# Refining a minibinder against a RimJ/RimL family acetyltransferase

The starting design is a 94-residue minibinder modelled against a RimJ/RimL family protein N-acetyltransferase from Halobacteria.

Target sequence: MPGPVFLTGDDVTLRTVERDDLDFLQRNRNHPAVRRWMPRVQPENREQLEADFEGYMSDTGGVNLLACVDGDAVGFCSLFDVNHDSGRAELAAWVTPDAQGAGYGTEAAELLVEYAFAERRLHRLVAGALATNEPSRAGLETLGFVEEGRQRDQYFVDGEYVDRVLYGLLESEWRNGAS

Starting binder: SYRSLHPPPYVDNPDDPAYLEELRAKIVKHAVAFARDYGLDEDEARRRVEAARTFDELVEAYVAVYGSVEGASATVYIYYRGDKLVLIVRVDWR

This is the structural model for those sequences.
């Protein structure tokens, strides 16, 4: 069961990750419709999920939240690789198979972007997506992320090498695009 | 509390009736959803927001709905991204 609300948007709330949420995380991080876009090829047992909870999900250096709709968890989002000396962090999100296609991942990202710039004094956010991940790329572009490069054959997915597309967003671009 | 992210160049009057109508509708939706989640009176939350007549009153009414839950307070971010009105609330817990 997700923790208290931290951020609220139109349809999505971002809530704290609690130990009782590890079954949800384990099930979805192992699900083909989720893990292929990360990408993740290794299975994850409960001990690995417990280690992530005790580690990066509880580390004050990053931000790790469940995306929820009507009180039910539908995804996960995170600010990680935070560099406060340069004011930079990376953003990632995923959505459960049944909730994909409704814009929830984009809304979760929107909430984290505003939080990152308004409250964490970050200057720049980065994100990556598989070149073949058209929904994620469209969501990033809708939020004003700018393509900055392409890592050729970065991942091996479904029997083929796939590029990773790199995106960046500056705080000033977010504020100017916010109208 | 409120942090305005509406750049002055295109929102000349935060009490403009068309702007307030769109904002009120969005705030009512958020307030009712929060009231439902935390066992507050949904009709009272709706009425409180609907009674507000200015931008400041709308934001204050909305923040007060969050303040009805012990330990909760809210900071509201309101802006346009393109033609979409965006309302984001950060909830603080004591």
């Amino acid at each position: 069961m997700p923790g208290p609300v931290f951020l609220t948007g139109d349809d999505v709330t971002l809530r704290t990750v609690e130990r009782d949420d590890l079954d949800f995380l384990q099930r979805n991080r192992n699900h083909p419709a989720v893990r292929r876009w990360m990408p993740r090829v290794q299975p994850e047992n409960r001990e690995q999920l417990e280690a992530d909870f005790e580690g990066y999900m509880s580390d004050t250096g990053g931000v790790n939240l469940l995306a929820c709709v009507d009180g039910d968890a539908v995804g996960f989002c995170s600010l990680f690789d935070v560099n406060h000396d340069s004011g930079r962090a990376e953003l990632a999100a995923w959505v459960t198979p049944d909730a994909q296609g409704a814009g929830y991942g984009t809304e979760a990202a929107e909430l984290l972007v505003e939080y990152a710039f308004a409250e964490r004094r970050l200057h720049r956010l980065v994100a990556g997506a598989l070149a073949t991940n058209e929904p994620s790329r469209a969501g990033l572009e809708t939020l004003g992320f700018v393509e900055e490069g392409r890592q050729r054959d970065q991942y091996f997915v479904d029997g083929e090498y796939v590029d990773r597309v790199l995106y960046g967003l500056l705080e000033s671009e977010w504020r100017n695009g916010a109208s | 509390s409120y942090r305005s992210l509406h750049p002055p160049p295109y929102v000349d009057n935060p009490d403009d009736p068309a702007y307030l109508e769109e904002l009120r509708a969005k705030i009512v939706k958020h307030a009712v959803a929060f009231a439902r989640d935390y066992g507050l009176d949904e009709d009272e939350a709706r009425r409180r927001v609907e009674a507000a007549r200015t931008f400041d009153e709308l934001v204050e009414a909305y923040v007060a709905v969050y303040g009805s839950v012990e330990g909760a307070s809210a900071t509201v971010y309101i802006y346009y991204r393109g033609d979409k009105l965006v309302l984001i609330v950060r909830v603080d817990w004591r």

The binder's third strand pairs with a target strand, Val89 and Val91 making backbone hydrogen bonds to target Thr8 and Phe6. Side chains from its second and third strands cover a target helix carrying Leu111, Glu114, Tyr115 and Glu119, while its first helix meets the acidic target loop around Asp10.

All structures and effects described here are computational predictions, untested in the laboratory. Each variant alters the binder and is compared with the current lead, initially the starting design.

## Tyr38 to Trp, Tyr80 to Leu, Arg90 to Lys

Tryptophan in place of Tyr38, leucine in place of Tyr80 and lysine in place of Arg90 are together predicted to be strongly deleterious. Originally, Tyr38 hydrogen-bonds to the backbone of target Val5, Tyr80 lies against target Ser179, and Arg90 forms a salt bridge with target Glu119. The variant cannot be placed reliably, and no single substitution can be blamed.

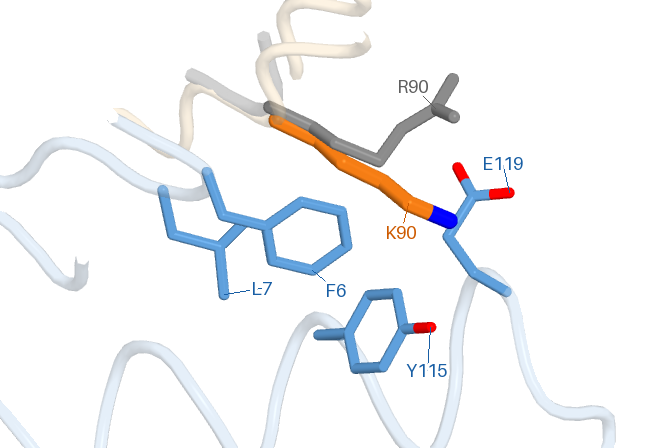
Lysine in place of Arg90 near target Phe6, Leu7, Tyr115 and Glu119, with the old side chain gray, the new one orange and target residues blue. Throughout, dashed lines are the polar contacts of just the one model drawn; the text follows the consensus of the predictions, so the two can differ.

## Pro7 to Gln

Glutamine in place of Pro7 is predicted to be neutral. This loop proline has no persistent target contact, and glutamine only grazes target Glu114 and Arg175, apparently too lightly to matter. Proline stays.

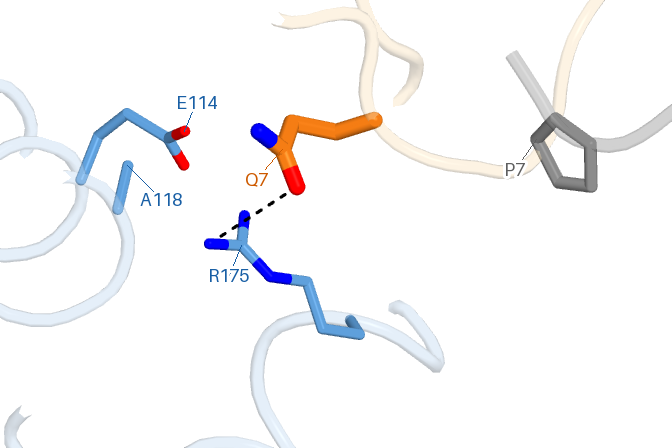
Glutamine in place of Pro7, with target Glu114, Ala118 and Arg175.

## Arg3 to Asn

With asparagine in place of Arg3, the design ranks about the same. This first-strand position loses a faint contact with target Glu119. Elsewhere, Tyr79 gains a hydrogen bond to target Glu114 and Lys26 stops resting against target Asp10. These shifts may offset each other, and the substitution is not kept.

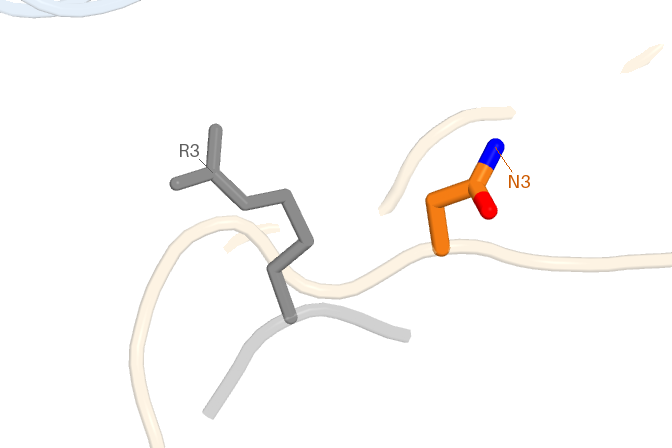
Asparagine in place of binder Arg3.

## His30 to Tyr, Ile88 to Val, Val89 to Leu

A variant with tyrosine in place of His30, valine in place of Ile88 and leucine in place of Val89 ranks far worse. In the current lead, His30 hydrogen-bonds to target Asp10, Ile88 covers target Leu111, and Val89 pairs with target Thr8. Disturbing the helix and strand contacts together may be too much, but there is no dependable pose to confirm this.

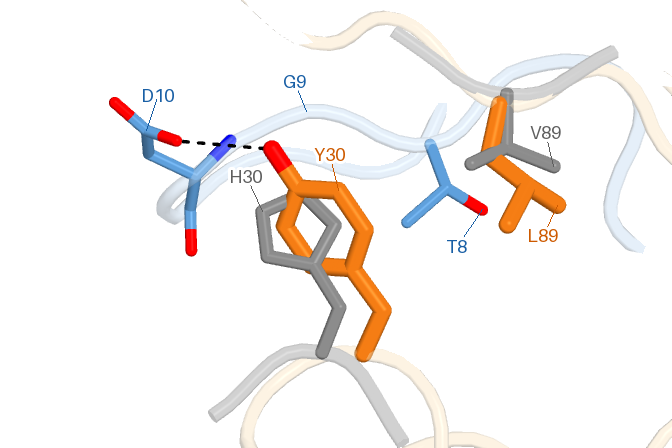
Tyrosine in place of His30 and leucine in place of Val89, with target Thr8, Gly9 and Asp10.

## Val86 to Pro

For proline in place of Val86, the predicted effect is strongly negative. Valine only brushes target Glu110, yet the variant has no convincing placement. Proline lacks an amide hydrogen and restricts the backbone, so it probably distorts the third strand, which goes on to pair with the target.

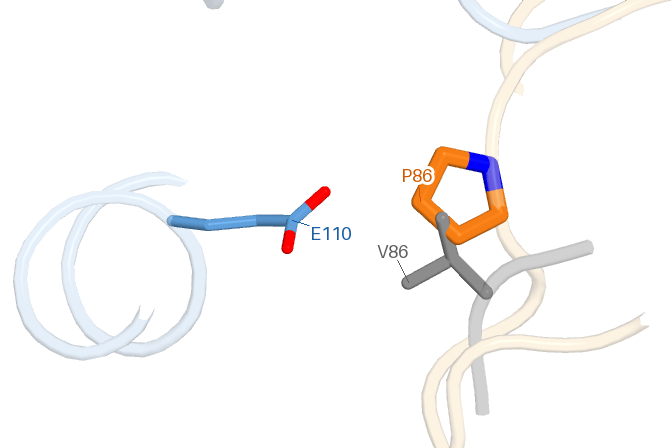
Proline in place of Val86, near target Glu110.

## Tyr80 to Glu

Glutamate in place of Tyr80 ranks worse. This second-strand tyrosine lies against target Ser179 and shares a backbone hydrogen bond with it, whereas glutamate merely skims target Ala178 and Ser179. The aromatic side chain may help position the backbone for that bond.

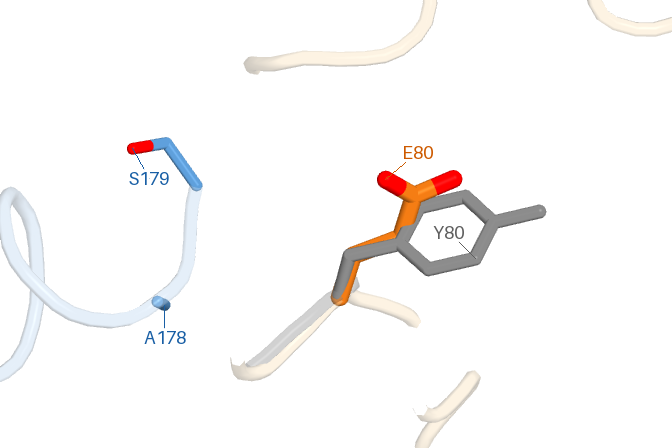
Glutamate in place of Tyr80, with target Ala178 and Ser179.

## Leu5 to Tyr, Tyr80 to Asp, Arg90 to Trp

Combining tyrosine in place of Leu5, aspartate in place of Tyr80 and tryptophan in place of Arg90 is predicted to be strongly deleterious. No reliable pose emerges. Leu5, in a loop, hardly reaches target Arg175, so the other substitutions seem likelier causes: aspartate is poorly suited to strands, and tryptophan cannot reproduce the salt bridge to target Glu119.

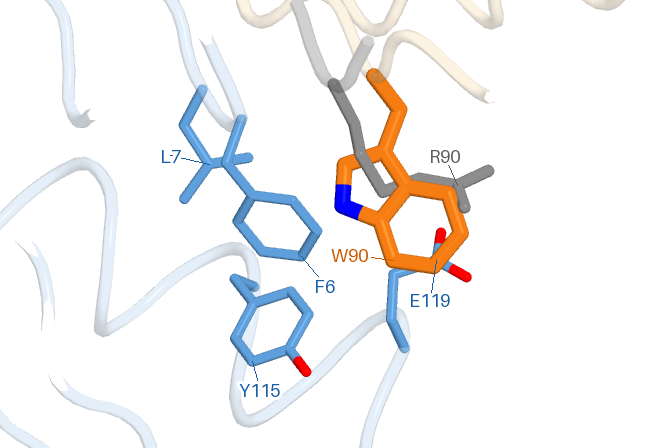
Tryptophan in place of Arg90, with target Phe6, Leu7, Tyr115 and Glu119.

## Tyr10 to Leu, Arg81 to Tyr, Val89 to Ala

With leucine in place of Tyr10, tyrosine in place of Arg81 and alanine in place of Val89, the design ranks far worse. The original residues meet target Ser179, Trp174 and Thr8, respectively. Alanine favors strands less than valine and might loosen the pairing, but the variant's position is too uncertain to identify a cause.

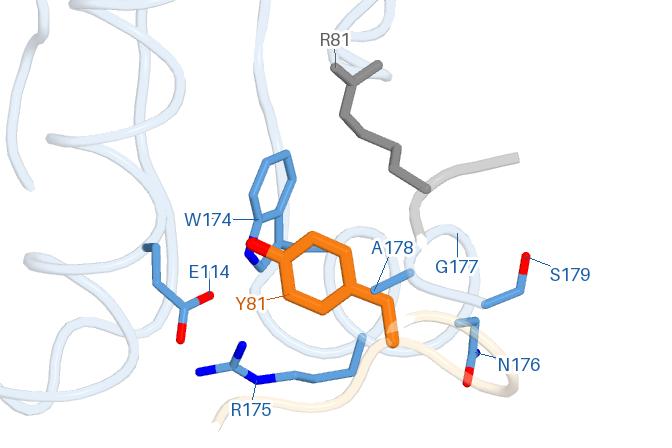
Tyrosine in place of Arg81, with target Glu114 and Trp174 through Ser179.

## Arg81 to Gln, Ile88 to Leu, Arg90 to Lys

Glutamine in place of Arg81, leucine in place of Ile88 and lysine in place of Arg90 have a strongly negative predicted effect. In the current lead, these positions cover a target patch including Trp174, Leu111 and Tyr115. The substitutions look mild, yet together they leave no trustworthy pose, and their individual effects cannot be separated.

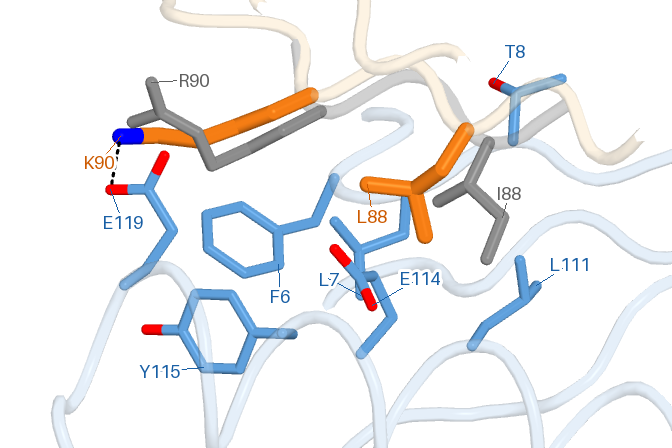
Lysine in place of Arg90 and leucine in place of Ile88, with target Leu7, Leu111, Tyr115 and Glu119.

## Tyr80 to Pro

Proline in place of Tyr80 is predicted to be deleterious. The packing and backbone bond with target Ser179 disappear, as does Lys26's packing against target Asp10. As with glutamate, losing hold of the target's tail is a plausible cause.

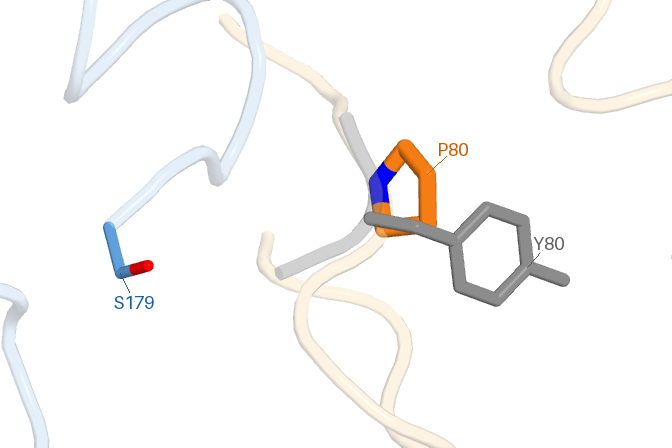
Proline in place of Tyr80, with target Ser179.

## His30 to Leu, Tyr80 to Pro, Trp93 to Phe

The variant with leucine in place of His30, proline in place of Tyr80 and phenylalanine in place of Trp93 ranks far worse. It cannot be positioned with confidence. The proline is unfavorable alone, leucine's side chain cannot hydrogen-bond to target Asp10, and phenylalanine offers target Pro4 a smaller ring, so the costs may accumulate. The starting design remains the current lead.

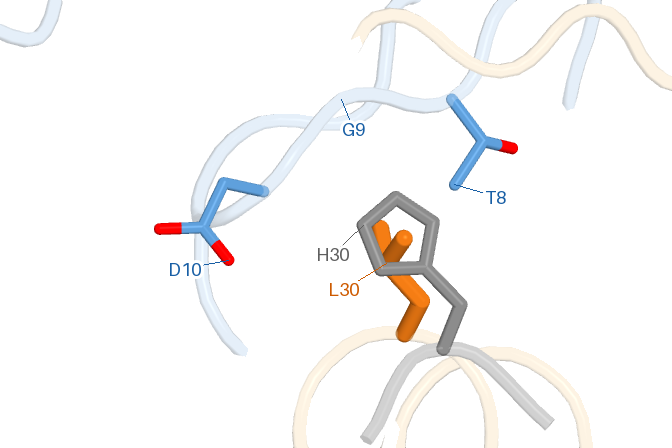
Leucine in place of His30, with target Thr8, Gly9 and Asp10.

## Asp37 to Ser, Ile88 to Trp, Arg90 to Lys

Serine in place of Asp37, tryptophan in place of Ile88 and lysine in place of Arg90 are together predicted to be beneficial, and this variant becomes the current lead. Where isoleucine meets target Leu111 and Glu114, Trp88 also reaches target Leu7, Tyr115 and Ala118 and hydrogen-bonds to target Glu114. A broad ring with a polar NH suits a hydrophobic patch edged by acids.

Lys90 keeps the salt bridge to target Glu119 but leaves target Tyr115, and Ser37, on the first helix, gives up the bridge to target Arg15. Target Glu114 gains a hydrogen bond from binder Tyr79 and a salt bridge from binder Arg81, while binder Lys26 and Tyr77 lose some packing. The broader coverage may explain the gain, but the credit belongs to the combination.

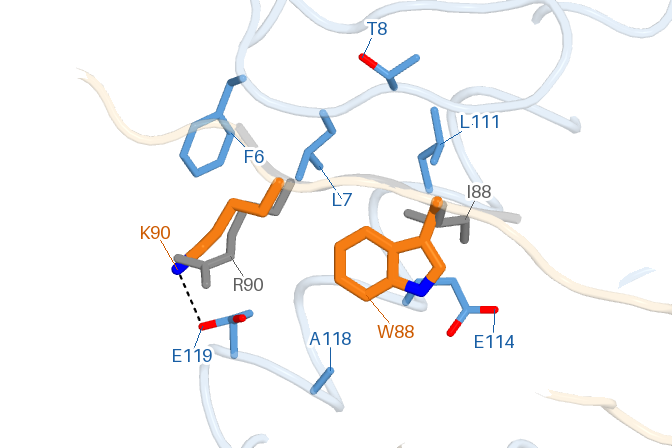
Tryptophan in place of Ile88 and lysine in place of Arg90, with target Leu7, Leu111, Glu114, Ala118 and Glu119.

## Val11 to Lys

Lysine in place of Val11 ranks better and is carried forward. Neither residue makes a lasting target contact from this loop, so contacts do not explain the result. Added positive charge might complement the acidic target at a distance.

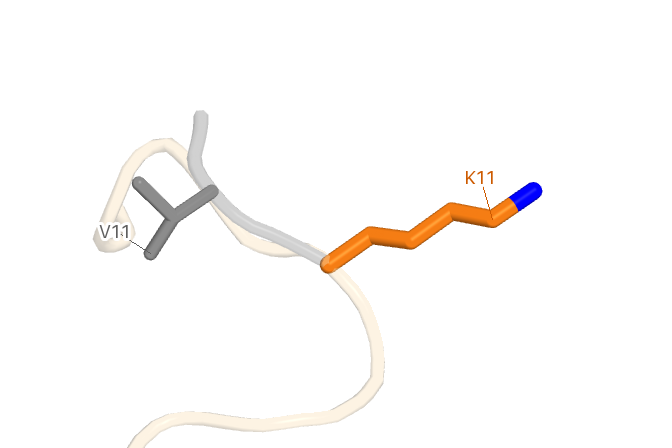
Lysine in place of binder Val11.

## Val86 to Ala

Alanine in place of Val86 is predicted to be neutral, and valine stays. Both only graze target Glu114. Tolerance of a smaller side chain supports the idea that proline's problem here lies in the backbone.

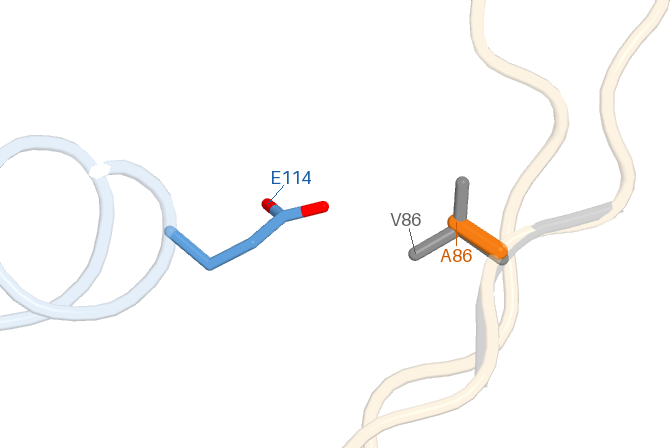
Alanine in place of Val86, near target Glu114.

## Arg36 to His, Tyr38 to Ser, Tyr79 to Glu

For histidine in place of Arg36, serine in place of Tyr38 and glutamate in place of Tyr79, the predicted effect is negative. His36 loses a marginal contact with target Asp70, and Ser38 loses the packing and hydrogen bond at target Val5. Glu79 gains a salt bridge to target Arg175, but brings negative charge beside target Glu114, formerly a hydrogen-bond partner. Repulsion and lost packing probably outweigh the new bridge.

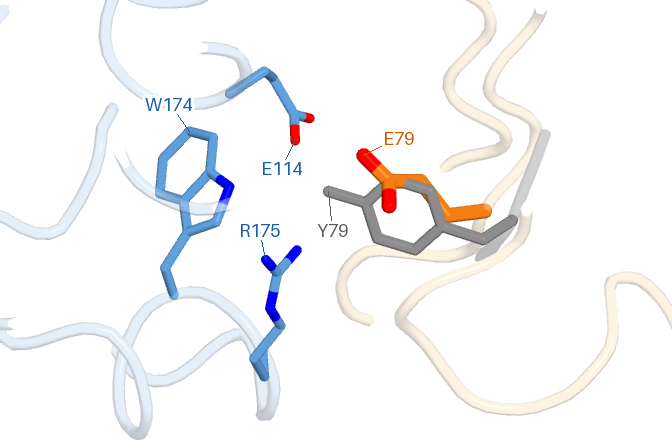
Glutamate in place of Tyr79, with target Glu114, Trp174 and Arg175.

## Tyr77 to Ile

Isoleucine in place of Tyr77 ranks far worse. From the second strand, tyrosine covers target Ala118 and Glu119 and hydrogen-bonds to the latter. Isoleucine, shorter and without a hydroxyl, settles against target Glu114 instead, which loses its interactions with binder Tyr79 and Arg81. A new hydrogen bond from Trp88 to the backbone of target Leu111 apparently cannot compensate.

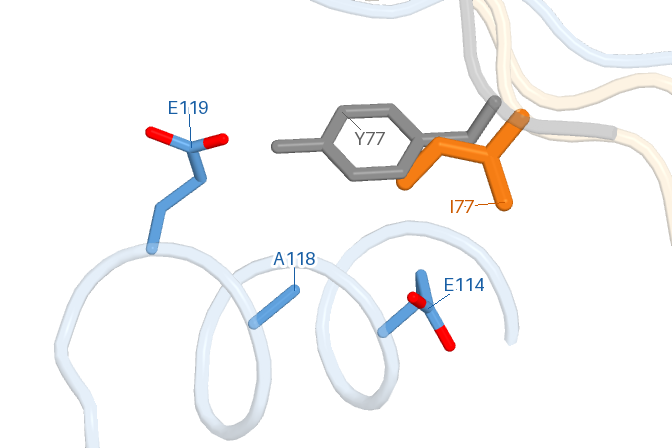
Isoleucine in place of Tyr77, with target Glu114, Ala118 and Glu119.

## His30 to Arg

Arginine in place of His30 is predicted to be beneficial and is kept. It preserves the packing against target Gly9 and Asp10 and the hydrogen bond to the glycine's backbone, while the hydrogen bond to the aspartate becomes a salt bridge. Binder Lys29 also closes in and bridges to that aspartate as binder Lys26 lets go. A dependably positive side chain probably suits this acidic loop better than mostly neutral histidine.

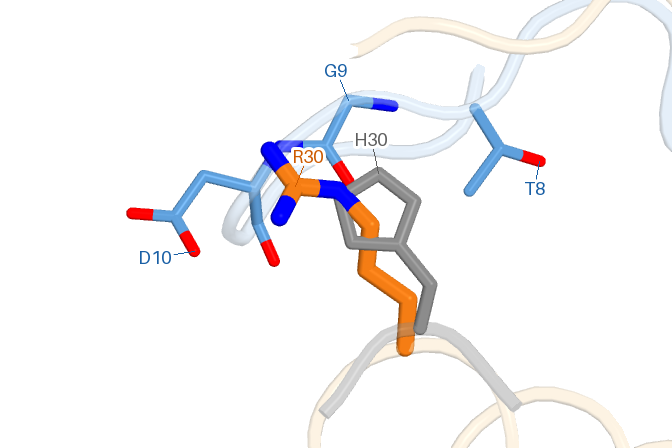
Arginine in place of His30, with target Thr8, Gly9 and Asp10.

## The final design and what the target favors

The best design overall carries Lys11, Arg30, Ser37, Trp88 and Lys90, and ranks far better than the start in the predictions.

Final binder: SYRSLHPPPYKDNPDDPAYLEELRAKIVKRAVAFARSYGLDEDEARRRVEAARTFDELVEAYVAVYGSVEGASATVYIYYRGDKLVLWVKVDWR

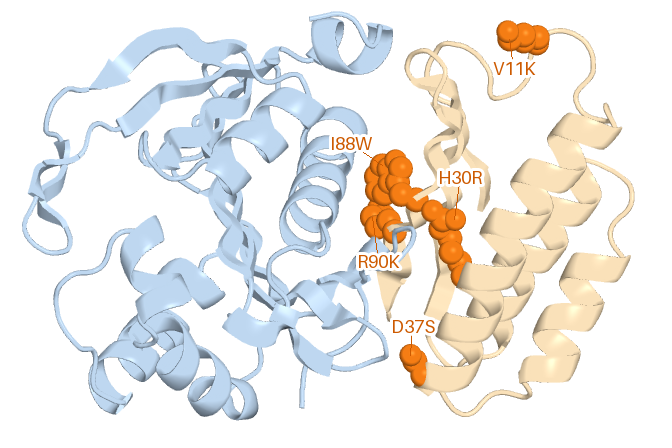
The final complex, with the target pale blue, the binder pale orange and side chains that differ from the start as orange spheres.

The predictions favor an intact third strand, with Val89 and Val91 paired to target Thr8 and Phe6, and aromatic Tyr38 and Trp93 hydrogen-bonded to the backbone of target Val5. Over the target helix, they favor large rings that can also hydrogen-bond: tyrosine at 77 and, on evidence from combined substitutions, tyrosine at 79 and tryptophan at 88. Around these, they favor positive side chains facing acids, with Arg30 and Lys29 at target Asp10, Arg81 at target Glu110 and Glu114, and Lys90 at target Glu119.

They disfavor proline at strand positions 80 and 86, isoleucine at 77, glutamate at 80 and probably negative charge beside target Glu114. Binder positions 3 and 7 appear more forgiving, and the salt bridge to target Arg15 seems dispensable in the final combination.